A binder for this site on a bacterial protein of the RidA/YjgF/TdcF/RutC family faced a problem of mixed chemistry. Leucine, valine and phenylalanine side chains lay among charged residues and loops with exposed backbone. Covering nonpolar groups is generally favorable, but taking water away from their polar neighbors carries a cost unless the binder supplies new partners.

The target sequence was: MITSGQLPLDPETNAFVEGGIKEQARQSLLNLKQVLEAGGARLDSVLKTTCFLADMEDFAAFNEVYTEVFGTEFPPARSCVEVSRLPKDALVEVEALAVRV

The starting design, a minibinder of 92 residues, was: DNDIEIEKYEFKDEDGNNARLIAVYSKDPDSGNLTLVGAAIWYSDDLWAEIIKDGDDYLLSTYHIEDGELYVDEELLTKDEAEAFVEELANQ

The predicted pose of the binder on its target:
């Protein structure tokens, strides 16, 4: 399955979480986890992620959060790119390709 | 209910690039026998594939991008063919 891109939107408030790249990355990846599970996949069945950053200088901080979620032993294949602007000035957006379980 | 086992492999494609395989199996708790539930293969941003179980058959979908257009090739596999395909990749 391929997910839509996950923005750092709190699904209860319909607003972006407060904070910088780490807080937004955690919410985006939490949203990704929820979409994966609703589609019958899991974080550990993710084959590939595509990560969009508003500023590539955020990569190291983003990668800390990403590694907390996916681990270091066999993380997904990853593309990480800087974009001119994300919807509503988000700092991060993540989409995934995963196997249903 | 059977347990789910997820196996992950990295292998070299025909061009020498690292490719990745995820294979998902259902494990019979009594016998320990594994049945393929699904798989996905990532070759590149322009080429990937998935295997989806459909009843007793498996659908292999190969996704490729040519000149910015997405194309999908589909092939029905038997259980033995799908498991052999995955096993061959895992032994690269």
């Amino acid at each position: 399955m391929i997910t839509s891109g996950q923005l750092p939107l709190d699904p209860e408030t319909n607003a972006f979480v407060e904070g910088g790249i780490k807080e937004q990355a955690r919410q985006s990846l939490l949203n990704l986890k929820q979409v994966l599970e609703a589609g019958g996949a899991r974080l550990d069945s993710v084959l590939k992620t595509t990560c969009f950053l508003a500023d590539m200088e955020d990569f190291a901080a983003f990668n800390e959060v990403y590694t907390e979620v996916f681990g270091t032993e066999f993380p997904p294949a990853r593309s990480c790119v800087e974009v001119s602007r994300l919807p509503k000035d988000a700092l991060v957006e993540v989409e995934a390709l995963a196997v249903r379980v | 209910d059977n347990d789910i086992e997820i196996e992950k492999y990295e292998f070299k494609d025909e061009d020498g690039n690292n490719a990745r395989l995820i294979a998902v199996y259902s494990k019979d708790p009594d016998s320990g026998n594994l049945t393929l539930v699904g798989a996905a293969i990532w070759y590149s941003d322009d080429l990937w594939a998935e295997i989806i179980k459909d009843g007793d058959d498996y659908l292999l979908s190969t996704y490729h991008i040519e000149d910015g257009e997405l194309y999908v090739d589909e092939e029905l596999l038997t259980k033995d063919e799908a498991e052999a395909f995955v096993e061959e990749l895992a032994n690269q």

All structures and binding outcomes here were computed predictions, not measurements. At each step, a script made one or more changes to the parent, meaning the best design so far.

The first step, W48M, was flagged for a large fall in predicted affinity. In the parent, W48 on the binder's fourth strand rested against target L97. With methionine there, the binder could not be placed reliably on the target, so there were no new contacts to inspect. The broad, rigid tryptophan ring may have supported the interface or the binder's own sheet in a way that a thin, flexible chain could not. W48 was retained.

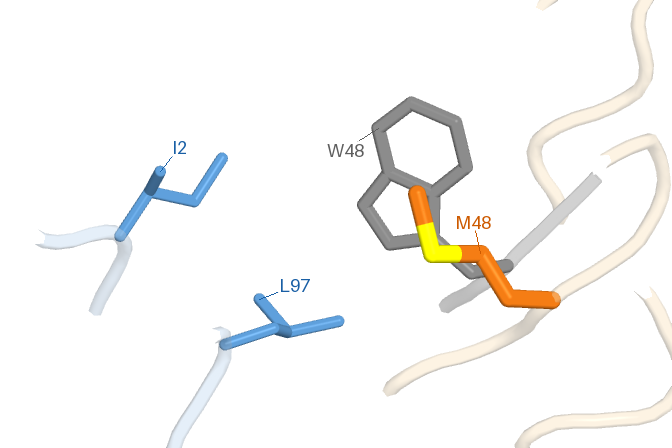
The W48M change is shown near target I2 and L97, with the old side chain gray, the new one orange and target residues blue. Throughout, dashed lines are the polar contacts of just the one model drawn; the text follows the consensus of the predictions, so the two can differ.

The K8Y change seemed to hurt predicted binding. On the first strand, binder K8 had hydrogen-bonded to the backbone of target D44 while lying against both D44 and F74. Tyrosine kept the hydrogen bond and the F74 contact but lost the packing against D44, and a new contact between binder W48 and target I2 did not compensate. The slender lysine probably fitted between these target loops better than a ring, and it stayed.

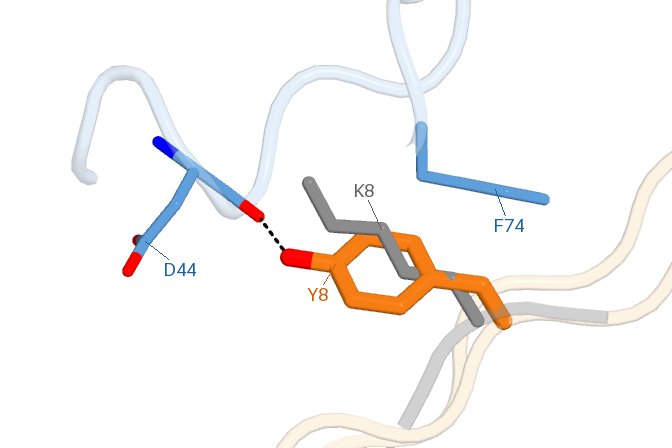
The K8Y change is shown with target D44 and F74.

In terms of predicted binding, the D57N variant was essentially unchanged. Neither aspartate nor asparagine at this fifth-strand position made a lasting contact with the target, so removing the charge presumably mattered little to the interface. The change was not carried forward.

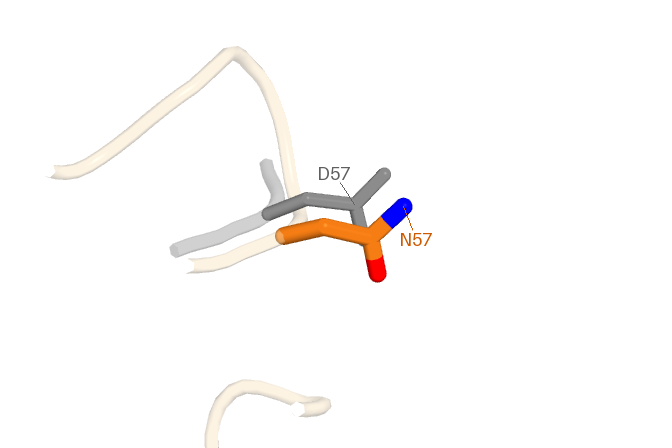
The D57N change is shown, with no target residue close enough to draw.

Computed scoring placed W42R far below the parent. Binder W42, on the third strand, had covered target L47, K48 and L97, whereas the arginine variant yielded no dependable bound arrangement. A plausible reading was that arginine both removed a nonpolar cover from two leucines and brought a positive charge up to a lysine. The parent was kept.

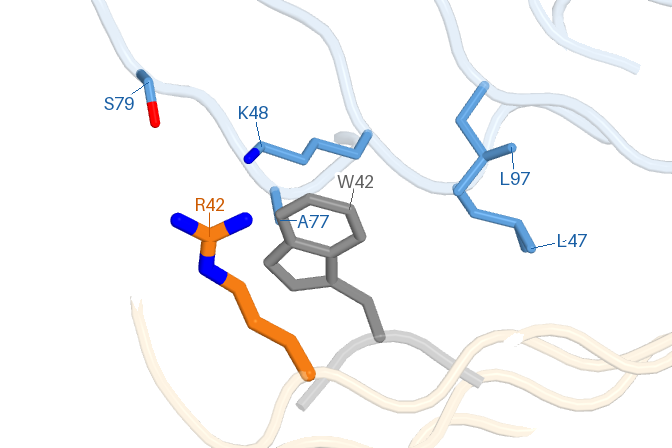
The W42R change is shown with target L47, K48, A77, S79 and L97.

When it came to A39Y, modelled binding got worse. Alanine at this third-strand position only grazed target V99, and the much larger tyrosine did no more. The contacts did not explain the loss, although crowding within the binder was one possibility. Alanine remained.

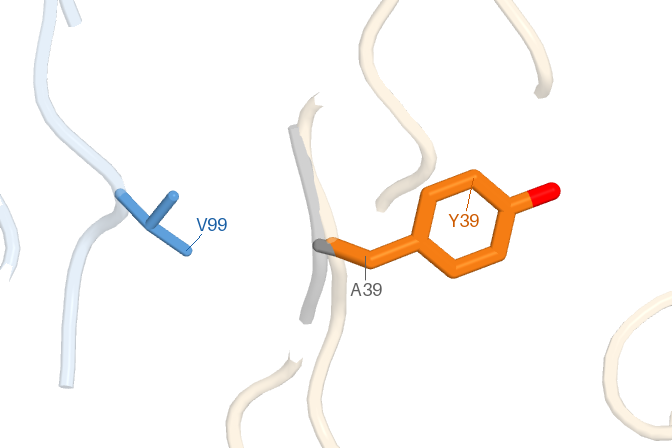
The A39Y change is shown beside target V99.

The N18P form was predicted to grip the target about as tightly as the parent. This second-strand position had no persistent target contact before or after. Proline removes a backbone hydrogen-bond donor and often disturbs strands, but here it appeared to be tolerated. It was not adopted.

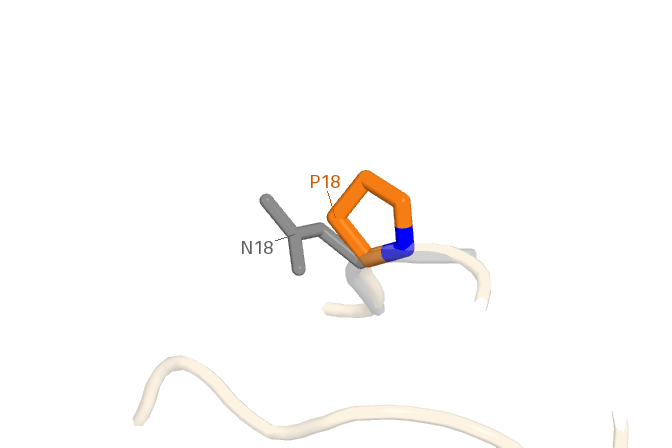
The N18P change is shown, with no target residue within drawing range.

The next step combined I41V and W42L, and predicted affinity came back about flat. On the binder's third strand, position 41 brushed target L47 whether it held isoleucine or valine. Leucine at binder position 42 still leaned on target K48 but gave up the tryptophan's contacts with L47 and L97. Set beside W42R, this suggested that nonpolar character mattered more than the full reach of the ring, at least with valine next door. Neither change was kept.

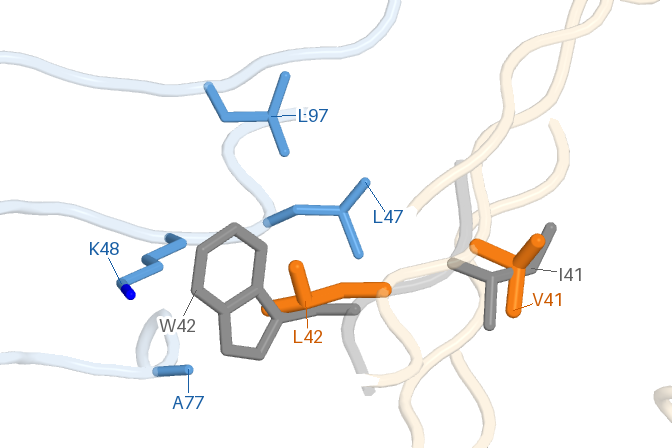
The W42L and I41V changes are shown with target L47, K48, A77 and L97.

The K8P change appeared to weaken computed binding. Proline still touched target F74 but lost both the packing and the backbone hydrogen bond with target D44. Elsewhere, binder I6 gained a contact with target R42, while binder R20 lost one with target F74. Like tyrosine, proline reproduced only part of what lysine did, and it may also have strained the first strand. The parent stood.

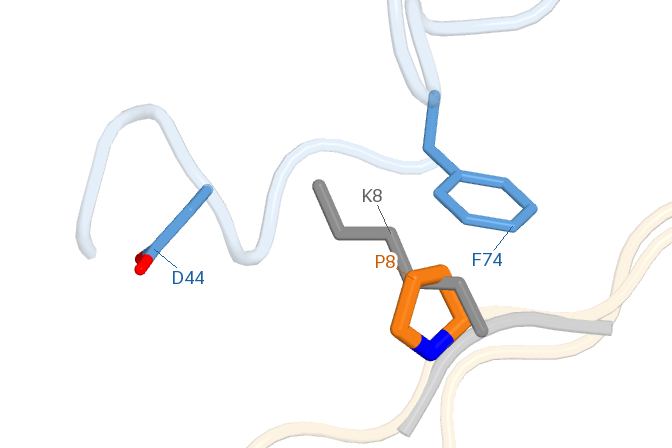
The K8P change is shown with target D44 and F74.

Binding-wise, the D45S variant was predicted to be much the same as the parent. From a binder loop, D45 had formed a salt bridge with target K48 and a hydrogen bond with target S79, and serine maintained neither. Exposed polar pairs often earn little more than it costs to strip away their water, which could explain why losing them mattered so little. Aspartate stayed in place.

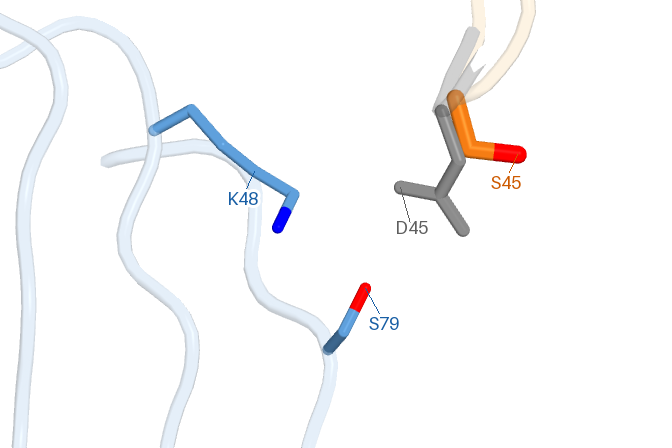
The D45S change is shown with target K48 and S79.

Scoring of E10L put its predicted binding roughly level with the parent's. Glutamate on the binder's first strand already lay against target F74, and leucine did likewise. The glutamate's short carbon stretch may have supplied as much useful surface as the greasier leucine. The change was set aside.

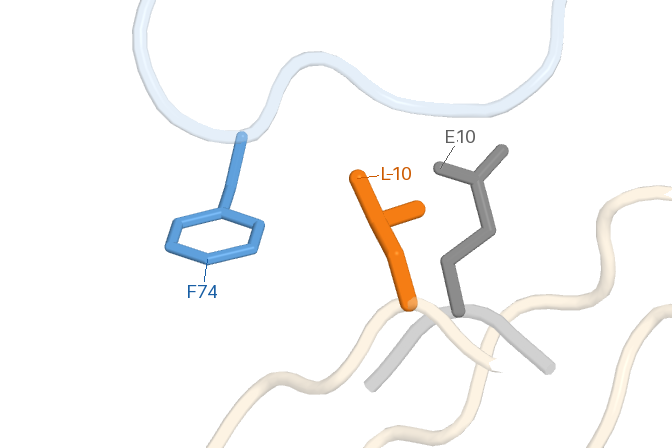
The E10L change is shown beside target F74.

With I41V and W42E together, predicted binding got worse. Binder V41 again only skimmed target L47. Binder E42 kept contact with target L47 and K48 and added a salt bridge to K48, but no longer reached L97. Because the earlier leucine variant also carried I41V, the comparison pointed to the glutamate. Both charges had now fared poorly at this position, suggesting that a charged group was costly beside the target's leucines even when it found a partner. The pair was dropped.

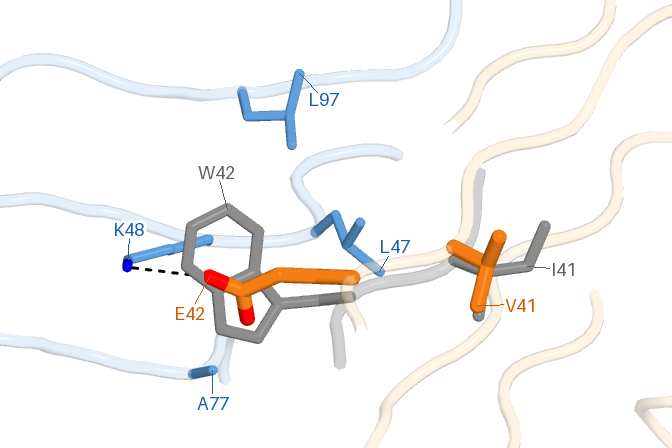
The W42E and I41V changes are shown with target L47, K48, A77 and L97.

The R20A form was expected, from the calculation, to hold the target less tightly. Reaching from the second strand, binder R20 had lain against target F74 and A77 and hydrogen-bonded to the backbone of P75. Alanine touched only target L47. Binder K8 picked up a hydrogen bond to the backbone of target F74, and binder W48 met target I2, but these apparently could not replace arginine's combination of length and a hydrogen-bonding tip. R20 was retained.

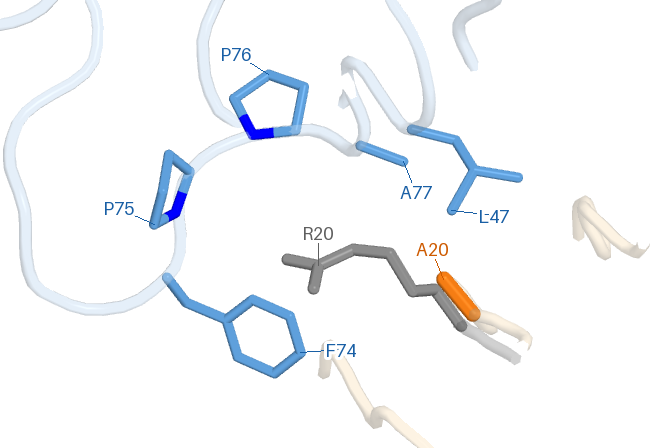
The R20A change is shown with target L47, F74, P75, P76 and A77.

The pairing of E10R and I52E registered a rise in predicted affinity. Binder R10 lay against target F74, as glutamate had. On the fourth strand, where I52 had made no lasting contact, E52 formed a salt bridge with target R100. Nearby, binder E50 gained a hydrogen bond to the backbone of target M1, while binder R20 lost its contact with target F74. The new polar links along the fourth strand offered a reasonable explanation, but neither change was tested alone, so the credit could not be divided. Both were carried forward in the new parent.

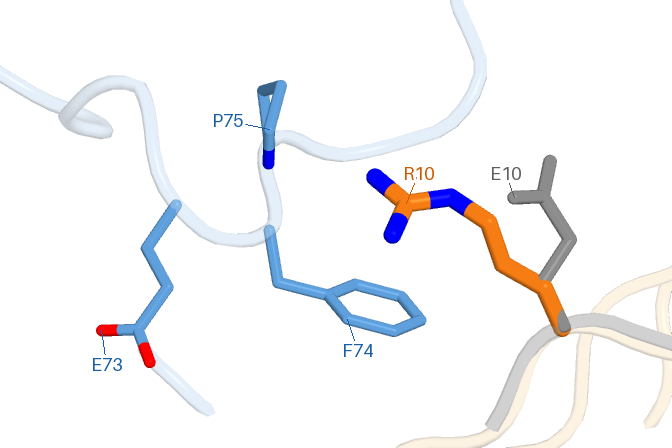
The E10R change is shown with target E73, F74 and P75.

The E50R change seemed to harm modelled binding. It removed the hydrogen bond from binder E50 to the backbone of target M1 and put a positive charge close to target R100. The lost bond and the repulsion probably both contributed, consistent with this part of the fourth strand suiting acidic side chains. E50 stayed.

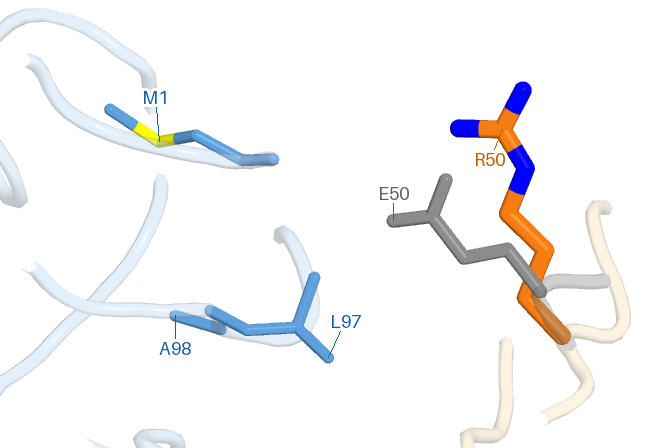
The E50R change is shown with target M1, L97 and A98.

As for predicted binding, the I22L variant was improved. In the parent, I22 on the second strand sat against target S45, L47 and V99. Leucine kept these and recovered a contact with target V46 that had been present in the starting design, while binder E50 settled against target L97. The two side chains are isomers that differ in where they branch, so the gain likely came from a better match of shape. L22 became part of the parent.

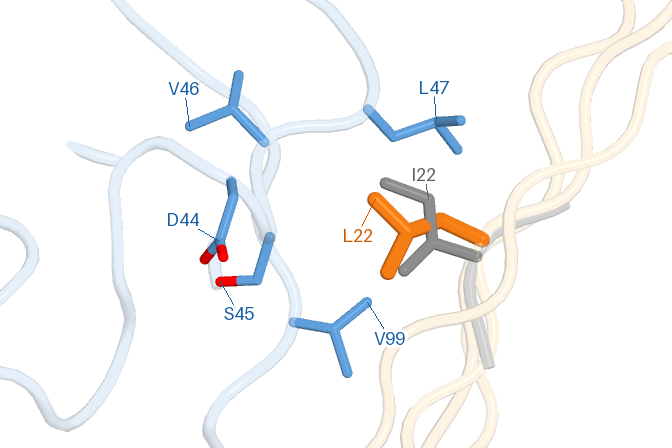
The I22L change is shown with target D44, S45, V46, L47 and V99.

The calculation placed the E7R and H64R pair about level with the parent. These binder positions, on the first and fifth strands, had no sustained target contact in either form. Extra positive charge away from the interface apparently did little, and neither change was adopted.

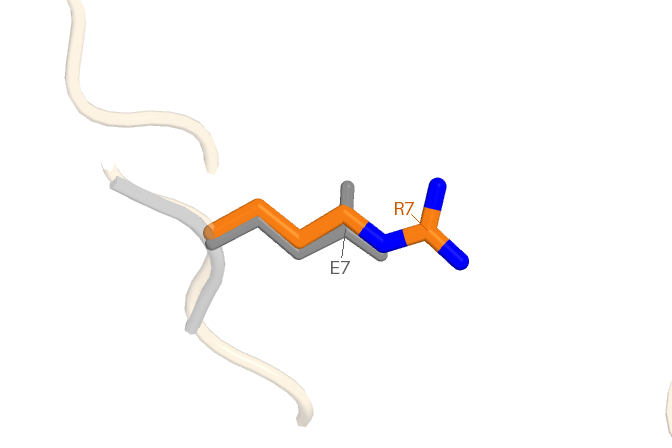
The E7R change is shown, with no target residue near enough to appear.

When R20D and G38M were made together, predicted binding got far worse. Binder R20 had hydrogen-bonded to the backbone of target P75 and rested on A77, while binder G38, on the third strand, had lightly touched target V99. The variant gave no trustworthy model of the complex. Aspartate lacks arginine's reach and hydrogen-bond donors, and methionine needs much more room than glycine, so either or both could have been responsible. Both were discarded.

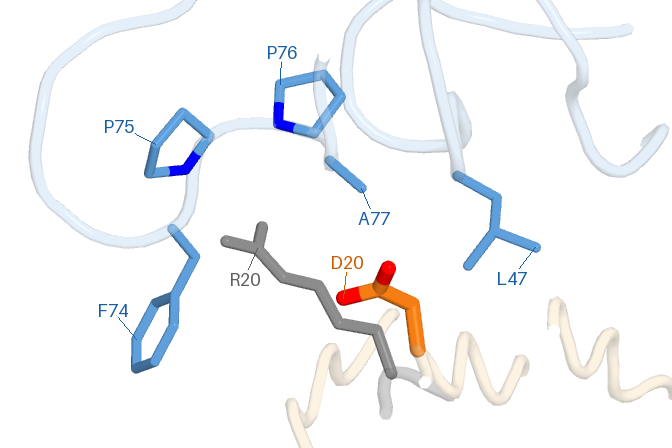
The R20D change is shown with target L47, F74, P75, P76 and A77.

The form carrying L22R and V37K was predicted to grip far less tightly. Binder R22 hydrogen-bonded to the backbones of target V46 and F74, but of leucine's packing partners it kept only L47. On the third strand, binder position 37 traded a glancing contact with target R100 for one with V101.

Other contacts shifted too. Binder K8, D45 and E50 lost, respectively, hydrogen bonds to target D44 and S79 and packing against target L97. In exchange, binder I6 and K8 gained packing against target V101 and D44, and binder R10 bonded to the backbone of target E73. Forcing a charge into a snug nonpolar site may have displaced the interface, although the role of V37K was not isolated. The parent was kept.

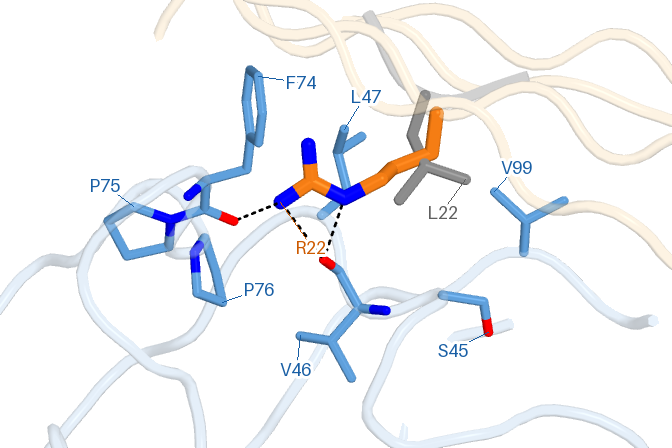
The L22R change is shown with target S45, V46, L47, F74, P75, P76 and V99.

The best design overall carried E10R, I52E and I22L. Its predicted binding was far better than that of the starting design, and its interface was modelled with confidence.

Its sequence was: DNDIEIEKYRFKDEDGNNARLLAVYSKDPDSGNLTLVGAAIWYSDDLWAEIEKDGDDYLLSTYHIEDGELYVDEELLTKDEAEAFVEELANQ

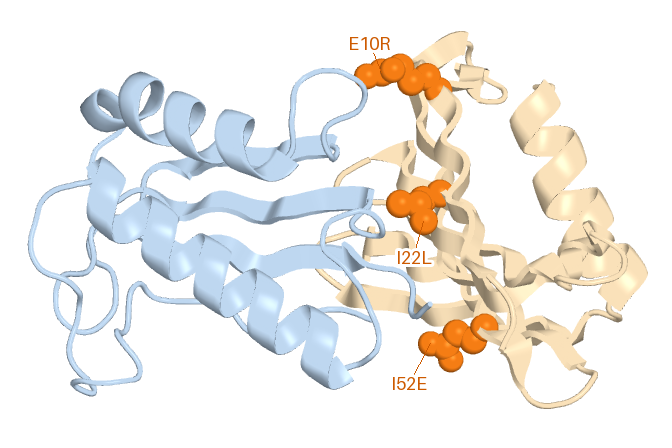
The final complex is shown with the target pale blue, the binder pale orange and the side chains that differ from the start as orange spheres.

Taken together, the predictions favored a nonpolar center bordered by well-placed polar groups. At the center, binder position 22 did best with leucine against target S45, V46, L47 and V99, while binder I4 and V24, never varied, covered target V101. Binder position 42 suited a nonpolar side chain near target L47 and K48. Tryptophan was strongly preferred to methionine at binder position 48, although it was not among the final design's steady contacts.

Around that center, the predictions favored long hydrogen-bond donors, binder K8 and R20, reaching the target backbone at D44 and P75. They also favored acidic E50 and E52 on the binder, facing target M1 and R100, with the benefit of E52 seen only alongside binder R10. Position 10 of the binder met target F74 with acidic, nonpolar and basic side chains alike, and the salt bridge from binder D45 appeared dispensable. The things to avoid on the binder were charge at positions 22 and 42, a positive residue at 50, a short side chain at 20, tyrosine or proline at 8, and a bulky ring at 39.